# Binder mutants against a Phasin family protein

The target was a Phasin family protein from the Rhizobium/Agrobacterium group.

Target sequence: MDDFDISLYGCWPLPALSFACDRHGLTLSDGLEIKAADLTALSDHYAGLLNELTREMSAQFEQFRLLREGAAALMEGGDEAAAKLARADLKAATEAMSVIVRTLEKIDALQRQLVRDREAEEERAGEAETLDVAQARLLALVETQAEAKAALLFERWKAESLAATGPPGATSEQPIQTTA

Starting binder, the first parent: MTRKEYEKLRKKAGAYAGMLPLVNYLVDLIEEAISNGNPDEALRLMESVKRILREMREDQEEEE

Co-folded model of the target and the binder:
């Protein structure tokens, strides 16, 4: 019954729901942590692929730039057939360089968006973890105080019983302690 | 540059030039899928990007 998977991917942003579940004492914090890691891993994978595309596109831009320079040199030569081919190559290289620039601009914008999305998710996860830790400490304190009070009541009952019967008691085996 | 270097560069660039419009289009689709919060579409597009990257590398190998 591990149903905190693909359906939660489509529920951006989900921090408010996770807060509500944590406030009611559900174990969704394990699911939330898993979901946050899954989204981060997907974001890292996309960033890696976009970095590879950027590297490839930049390398190809340089190749077209060099082709354009070579074409310009051939156009200055006296060979008319070579000049005709060079004019076509120069036009094609210029068009290809335009497409590469537009594509690189899109990739850059997408990478910036992925960084913003990851930073926002890390902030939400950090806030949820901080609240979870504080909640756990408070509950532990309450539990400790309840145990200390129960121990006091038991020793009080025990002392009252011993005063009535008189056996030399093992006095309190565990004195009151409250170190937090 | 020499004419031989120019012809080698021209062949290499031509093979890559045919793929440029597809790469540009796939980047648009990736951006759209991420904006829509559609993980199934995002994964499908990731596979398309991987295929394009593999084809670019194989084209470079064949021209060698």
């Amino acid at each position: 019954m591990d149903d905190f998977d693909i359906s939660l991917y489509g529920c951006w942003p989900l921090p408010a729901l996770s807060f509500a579940c944590d406030r009611h004492g559900l174990t969704l914090s394990d699911g939330l942590e898993i979901k946050a890691a899954d989204l981060t891993a997907l974001s890292d994978h996309y960033a890696g692929l976009l970095n590879e595309l950027t590297r490839e596109m930049s390398a190809q831009f340089e190749q077209f730039r060099l082709l354009r320079e070579g074409a310009a040199a051939l156009m200055e030569g006296g060979d008319e057939a070579a000049a005709k081919l060079a004019r076509a190559d120069l036009k094609a290289a210029t068009e290809a360089m335009s497409v590469i620039v537009r594509t690189l601009e899109k990739i850059d914008a997408l990478q910036r968006q992925l960084v913003r999305d990851r930073e926002a998710e890390e902030e939400r996860a950090g806030e949820a973890e901080t609240l979870d830790v504080a909640q756990a400490r408070l509950l532990a304190l309450v539990e400790t105080q309840a145990e200390a009070k129960a121990a006091l009541l038991f020793e009080r009952w025990k002392a009252e019983s011993l005063a009535a019967t008189g056996p030399p008691g093992a006095t309190s085996e565990q004195p009151i302690q409250t170190t937090a | 540059m020499t004419r031989k270097e120019y012809e080698k560069l021209r062949k290499k660039a031509g093979a890559y030039a045919g793929m440029l419009p597809l790469v540009n289009y796939l980047v648009d689709l990736i951006e759209e899928a991420i904006s829509n919060g559609n993980p199934d579409e995002a994964l499908r597009l990731m596979e398309s990007v991987k295929r394009i990257l593999r084809e670019m590398r194989e084209d470079q190998e064949e021209e060698e």

Structures and outcomes alike were computed, not measured; whether a swap strengthened, weakened or preserved binding was a computational judgement throughout.

## D28->Y

The D28->Y mutant was predicted to be a looser binder than the parent. Binder D28, on helix 1, had packed against target K106 and formed a salt bridge with it. Y28 held no steady target contact, and the modelled pose shifted. The likely reason is the lost charge pairing: tyrosine is normally uncharged and could not replace it. D28 stayed.

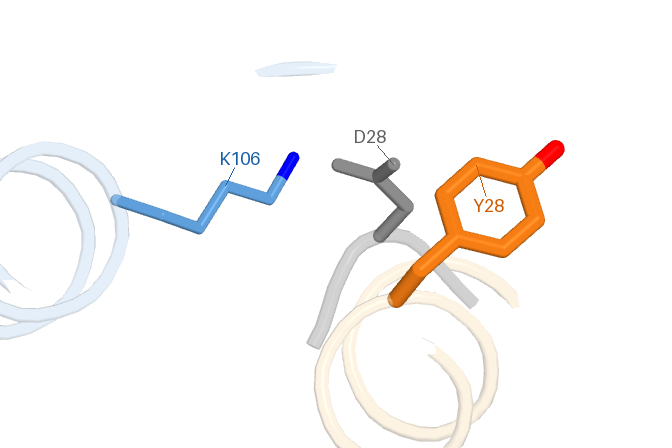
D28->Y in close-up, old side chain gray, new one orange, and target K106 blue. In every panel, a dashed line is a polar contact in that particular model; the description keeps to bonds found in a majority of the models.

## M56->D

Carrying M56->D, the binder was probably no different in strength from the parent. M56, on helix 2, had packed against target E56; D56 made no steady contact, and the pose moved. The lost packing apparently counted for little, though the shifted pose makes that reading uncertain. M56 was kept.

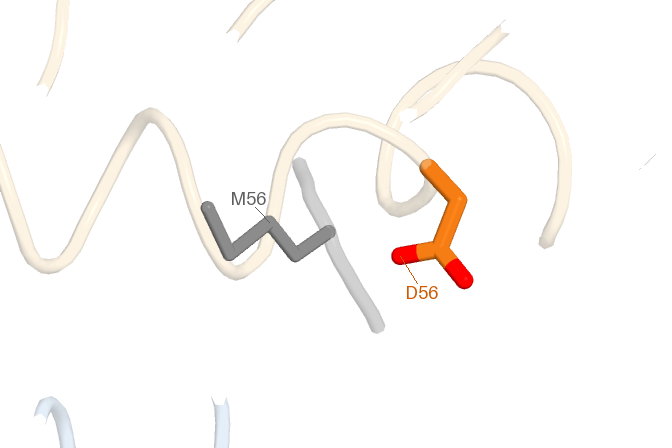
M56->D, with the old binder laid onto the new pose; no target residue is close enough to be drawn.

## Q60->E

For Q60->E, predicted affinity relative to the parent was similar. Binder Q60, near the end of helix 2, had only grazed target E56 and Q60, and E60 had no steady contact at all. With so little there to lose, a level result is unsurprising. The parent was unchanged.

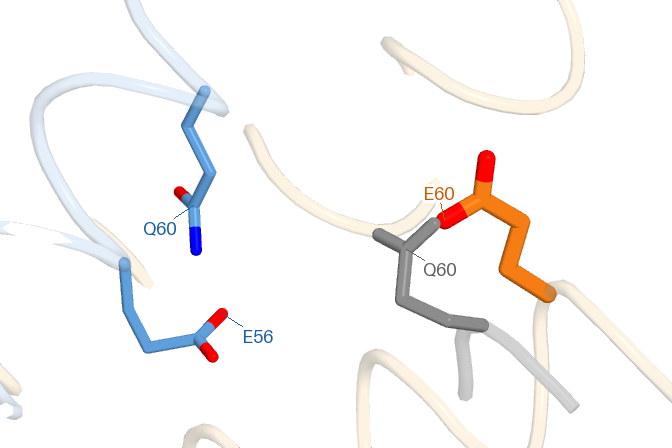
Q60->E in close-up, with target E56 and Q60.

## K50->L

The K50->L mutant was presumably a stronger binder than the parent, and it became the new parent. K50, on helix 2, had packed only against target L49. L50 reached target L49, E52 and L53. The pose shifted too: binder R54 gained a salt bridge with target E52 and R57 one with target E56, while binder V49 lost its packing on target L53. A plausible reason is that a nonpolar side chain suits the two target leucines better than a charged one, although the new salt bridges may have contributed.

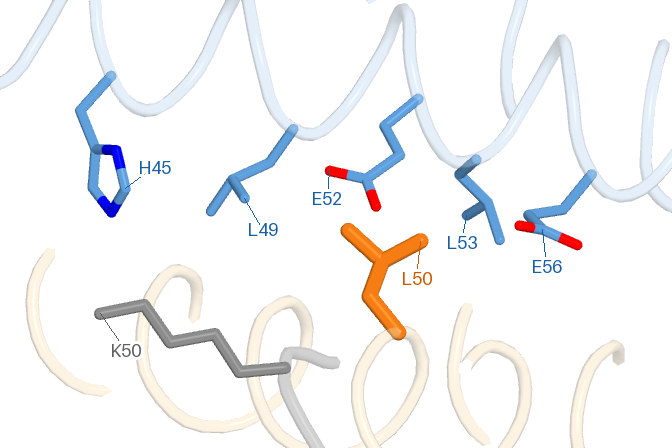
K50->L in close-up, with target H45, L49, E52, L53 and E56.

## A17->I

The modelled interface with A17->I was likely equal to the parent's. A17, on helix 1, had packed on target F64. The larger I17 kept that contact and added target A92 and A96. The contacts alone do not explain why the extra packing brought no predicted gain. A17 remained in the parent.

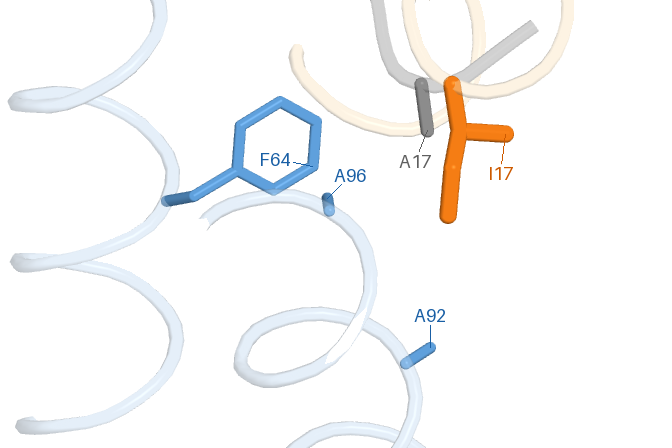
A17->I in close-up, with target F64, A92 and A96.

## M46->Q

The M46->Q mutant was likely looser than the parent, by prediction. M46, on helix 2, had packed on target Y46, L49 and L50. Q46 kept all three and its side chain added an H-bond to the backbone of target L49; elsewhere, binder R3 began packing on target L74. Despite those gains the mutant fell behind, perhaps because a polar amide sits less comfortably among leucines than a nonpolar chain. M46 stayed.

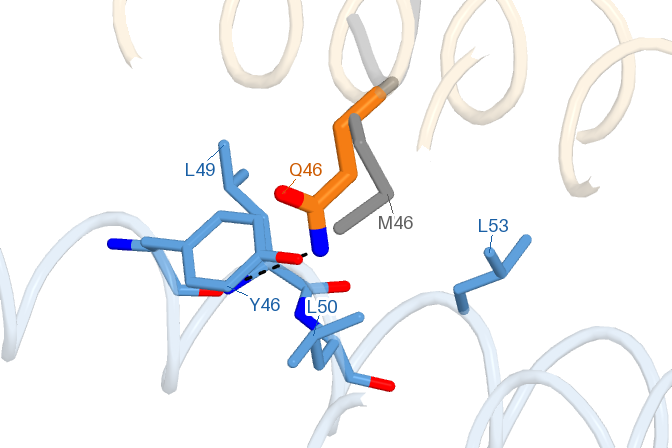
M46->Q in close-up, with target Y46, L49, L50 and L53.

## L43->Y + M46->Y + L50->V

Carrying these three helix 2 swaps, the binder was probably far weaker than the parent. Y43 exchanged L43's contact with target H45 for one with L49, keeping Y46. Y46 of the binder gave up target Y46 and gained L53, still touching L49 and L50. V50 kept only target E52, where L50 had also packed on L49 and L53. The pose shifted, and H-bonds from binder N24 to target K106 and from binder E47 to target H45 were lost; binder Y16 gained packing on target Q63. The smaller valine's lost packing may have hurt, but the three swaps cannot be separated. None was kept.

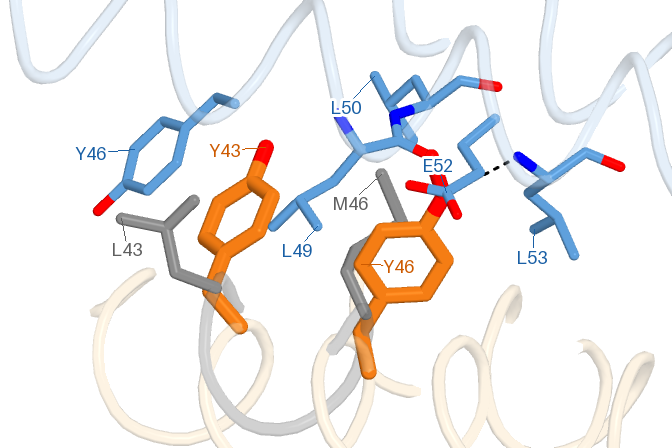
L43->Y and M46->Y, with the old binder laid onto the new pose and target Y46, L49, L50, E52 and L53 drawn.

## R10->K + L20->M + N24->Q

For this triple mutant on helix 1, predicted affinity was much lower than the parent's. K10 kept the salt bridge with target D89 and added one with D3, but lost R10's packing on L67 and L85. M20 held target M57 and I100 while giving up F64, A96 and V99. Q24 packed on target V99, without N24's H-bonds to T103 and K106. Binder E31 gained packing on K106. The combined loss of packing and H-bonds probably mattered, with no way to assign shares. All three original residues stayed.

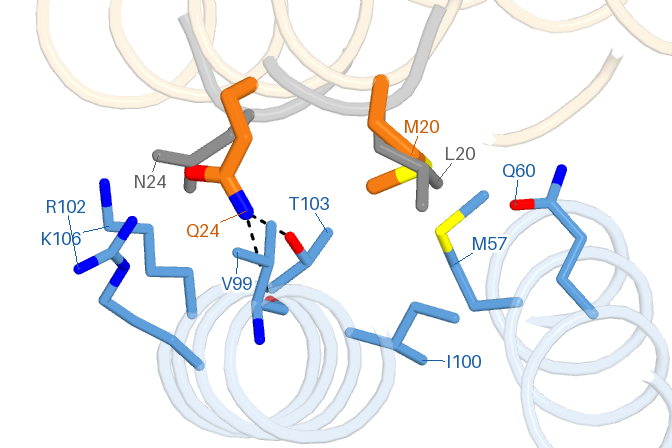
L20->M and N24->Q, with the old binder laid onto the new pose and target M57, Q60, V99, I100, R102, T103 and K106 drawn.

## M46->L

The M46->L mutant was predicted to be a stronger binder than the parent, and L46 was carried forward. It kept M46's packing on target Y46, L49 and L50 and added L53. Nearby, binder V49 packed on target L53, I30 on L110 and E31 on K106. Added nonpolar contact with the leucines is the likeliest reason.

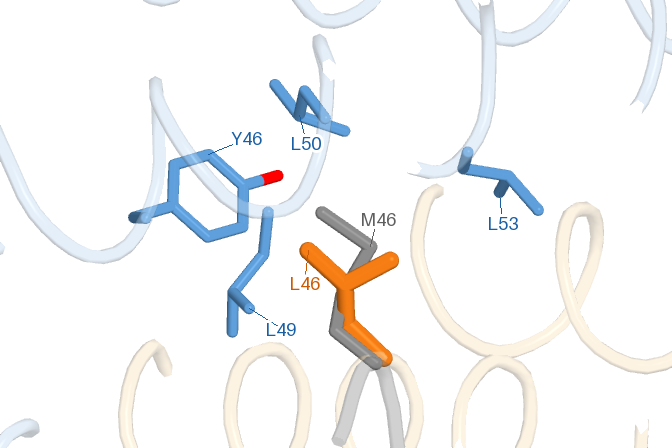
M46->L in close-up, with target Y46, L49, L50 and L53.

## A17->I + P21->R + E31->A

With these three helix 1 swaps, the modelled interface was likely better than the parent's, and all three were carried forward. I17 exchanged A17's contact with target F64 for A92, E95 and A96. P21 had only brushed target V99; R21 packed there and formed a salt bridge with E95, though it sat near the like-charged R102. A31 gave up E31's packing on K106 and nearly all of that on L110. Around them, binder M1 gained target Q63 and L66, and L9 traded L66 for F64; Y6 lost A71 and A13 lost F64. The new charge pair at E95 may have helped, but credit remains shared: A17->I alone had been level on an earlier parent.

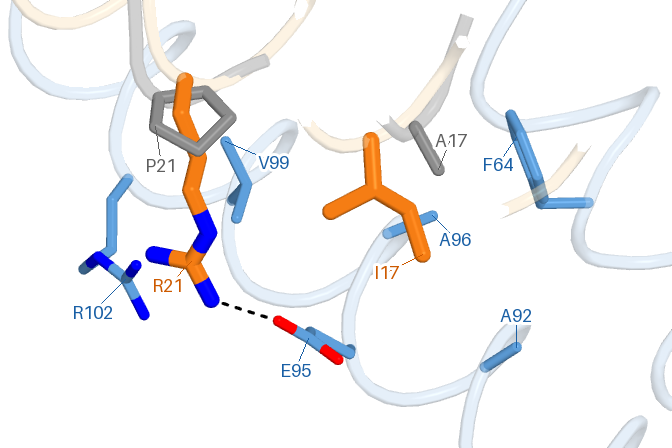
A17->I and P21->R in close-up, with target F64, A92, E95, A96, V99 and R102.

## L43->T

The L43->T mutant was predicted to bind about as tightly as the parent. L43, on helix 2, had packed on target L42 and Y46; T43 only skimmed H45, Y46 and L49. Binder V23 also lost target M57, and V27 lost I107. The contacts do not explain why these losses cost nothing in the prediction. L43 was kept.

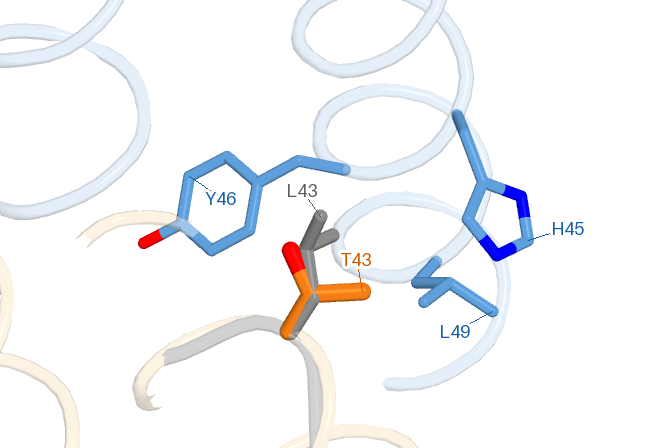
L43->T, with the old binder laid onto the new pose and target H45, Y46 and L49 drawn.

## L46->K

Carrying L46->K, the binder was probably far weaker than the parent. K46 still packed on target Y46 and L49, and its backbone H-bonded to Y46, but packing on L50 and L53 was gone. The pose shifted: binder Y6 gained A71 and D89, L9 exchanged F64 for L66, M1 lost Q63 and Y16 lost F64. A charged chain among leucines is the probable problem. L46 stayed.

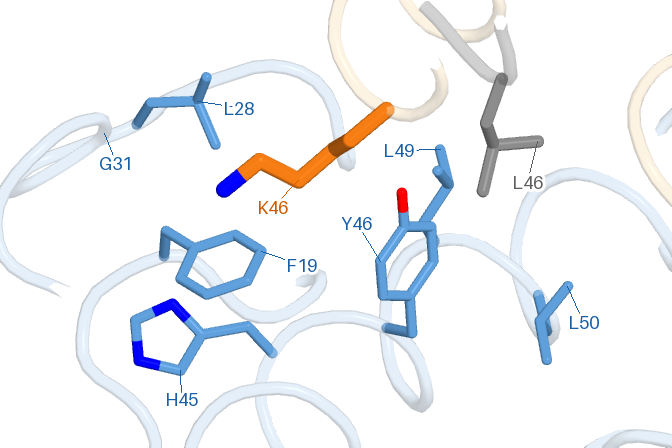
L46->K in close-up, with target F19, L28, G31, H45, Y46, L49 and L50.

## Q60->L

For Q60->L, predicted affinity was similar to the parent's. Binder Q60 had H-bonded to target Q60; L60 packed on target Q63 instead, and binder M56 lost its packing on target Q60. One modest contact had probably replaced another. The parent kept Q60.

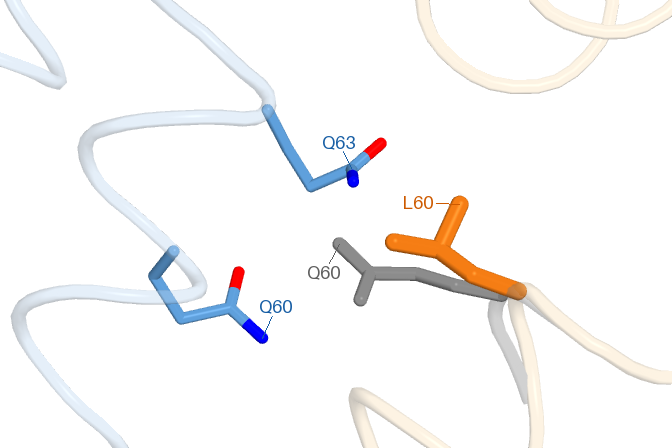
Q60->L in close-up, with target Q60 and Q63.

## M1->N + V49->F + L53->K

This triple mutant was presumably a far weaker binder than the parent. N1 lost M1's packing on target Q63 and L66. F49 still packed on target L53, while K53 kept E56 but lost M57. The pose shifted: L9 lost Q63 and F64 and I17 lost E95, against gains by Y6 on A71, A13 on F64 and Y16 on Q60. Lost nonpolar packing may have contributed, but no single swap can be blamed. None was carried forward.

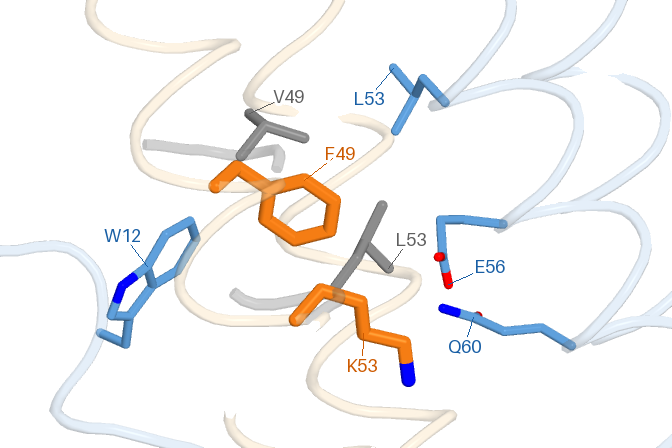
V49->F and L53->K, with the old binder laid onto the new pose and target W12, L53, E56 and Q60 drawn.

## I30->V

The modelled interface with I30->V was likely equal to the parent's. V30 kept I30's packing on target L110, although binder V27 lost I107 and L46 lost L53. Both side chains are nonpolar and similar in size, which may be why little changed. I30 stayed.

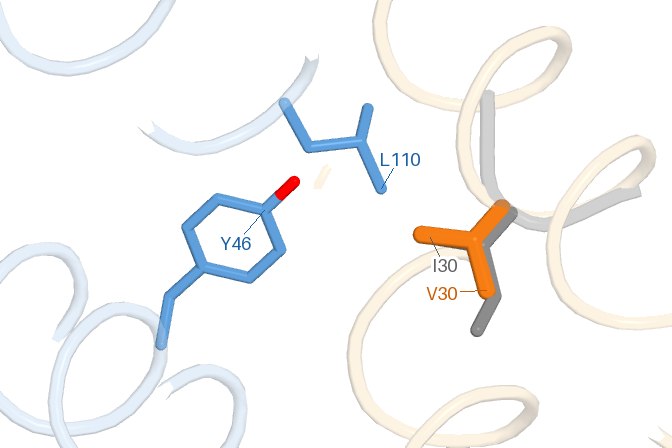
I30->V in close-up, with target Y46 and L110.

## Final design

The overall best was the parent carrying K50->L, M46->L, A17->I, P21->R and E31->A. It was predicted to bind far better than the starting design.

Final binder: MTRKEYEKLRKKAGAYIGMLRLVNYLVDLIAEAISNGNPDEALRLLESVLRILREMREDQEEEE

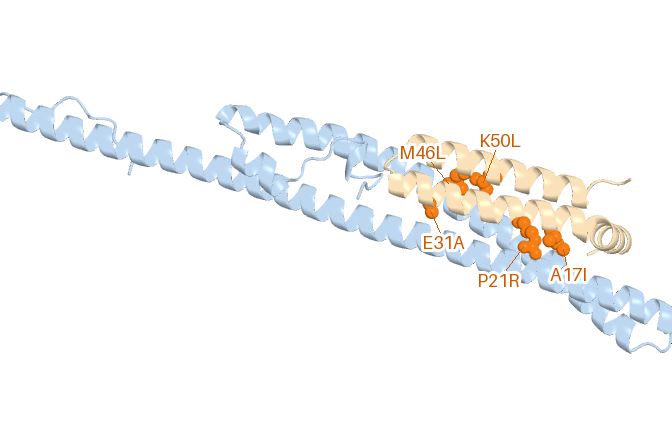
The whole final complex, target pale blue and binder pale orange, with side chains that differ from the start as orange spheres.

## What this target wants from a binder

The predictions favored nonpolar side chains facing target Y46, L49, L50 and L53. Leucine did best at binder position 46, ahead of methionine; glutamine was worse and lysine far worse. At position 50, leucine beat lysine. Polar or charged groups are best avoided at 46, even when they can H-bond.

Along helix 1, the predictions favored keeping acidic D28 opposite target K106. R10 pairs with target D89 and N24 H-bonds to T103 and K106, while L20 packs on M57, F64 and I100; changing all three together was costly, but their separate weights are unknown. I17 and R21, facing A92, E95 and A96, belonged to a combination that was predicted to help, so their individual value is also unproven.

Positions 30, 43, 56 and 60 tolerated the single swaps tried, which makes them less pressing places to seek gains. M1, V49 and L53 are better left alone together, though which of them matters most remains open.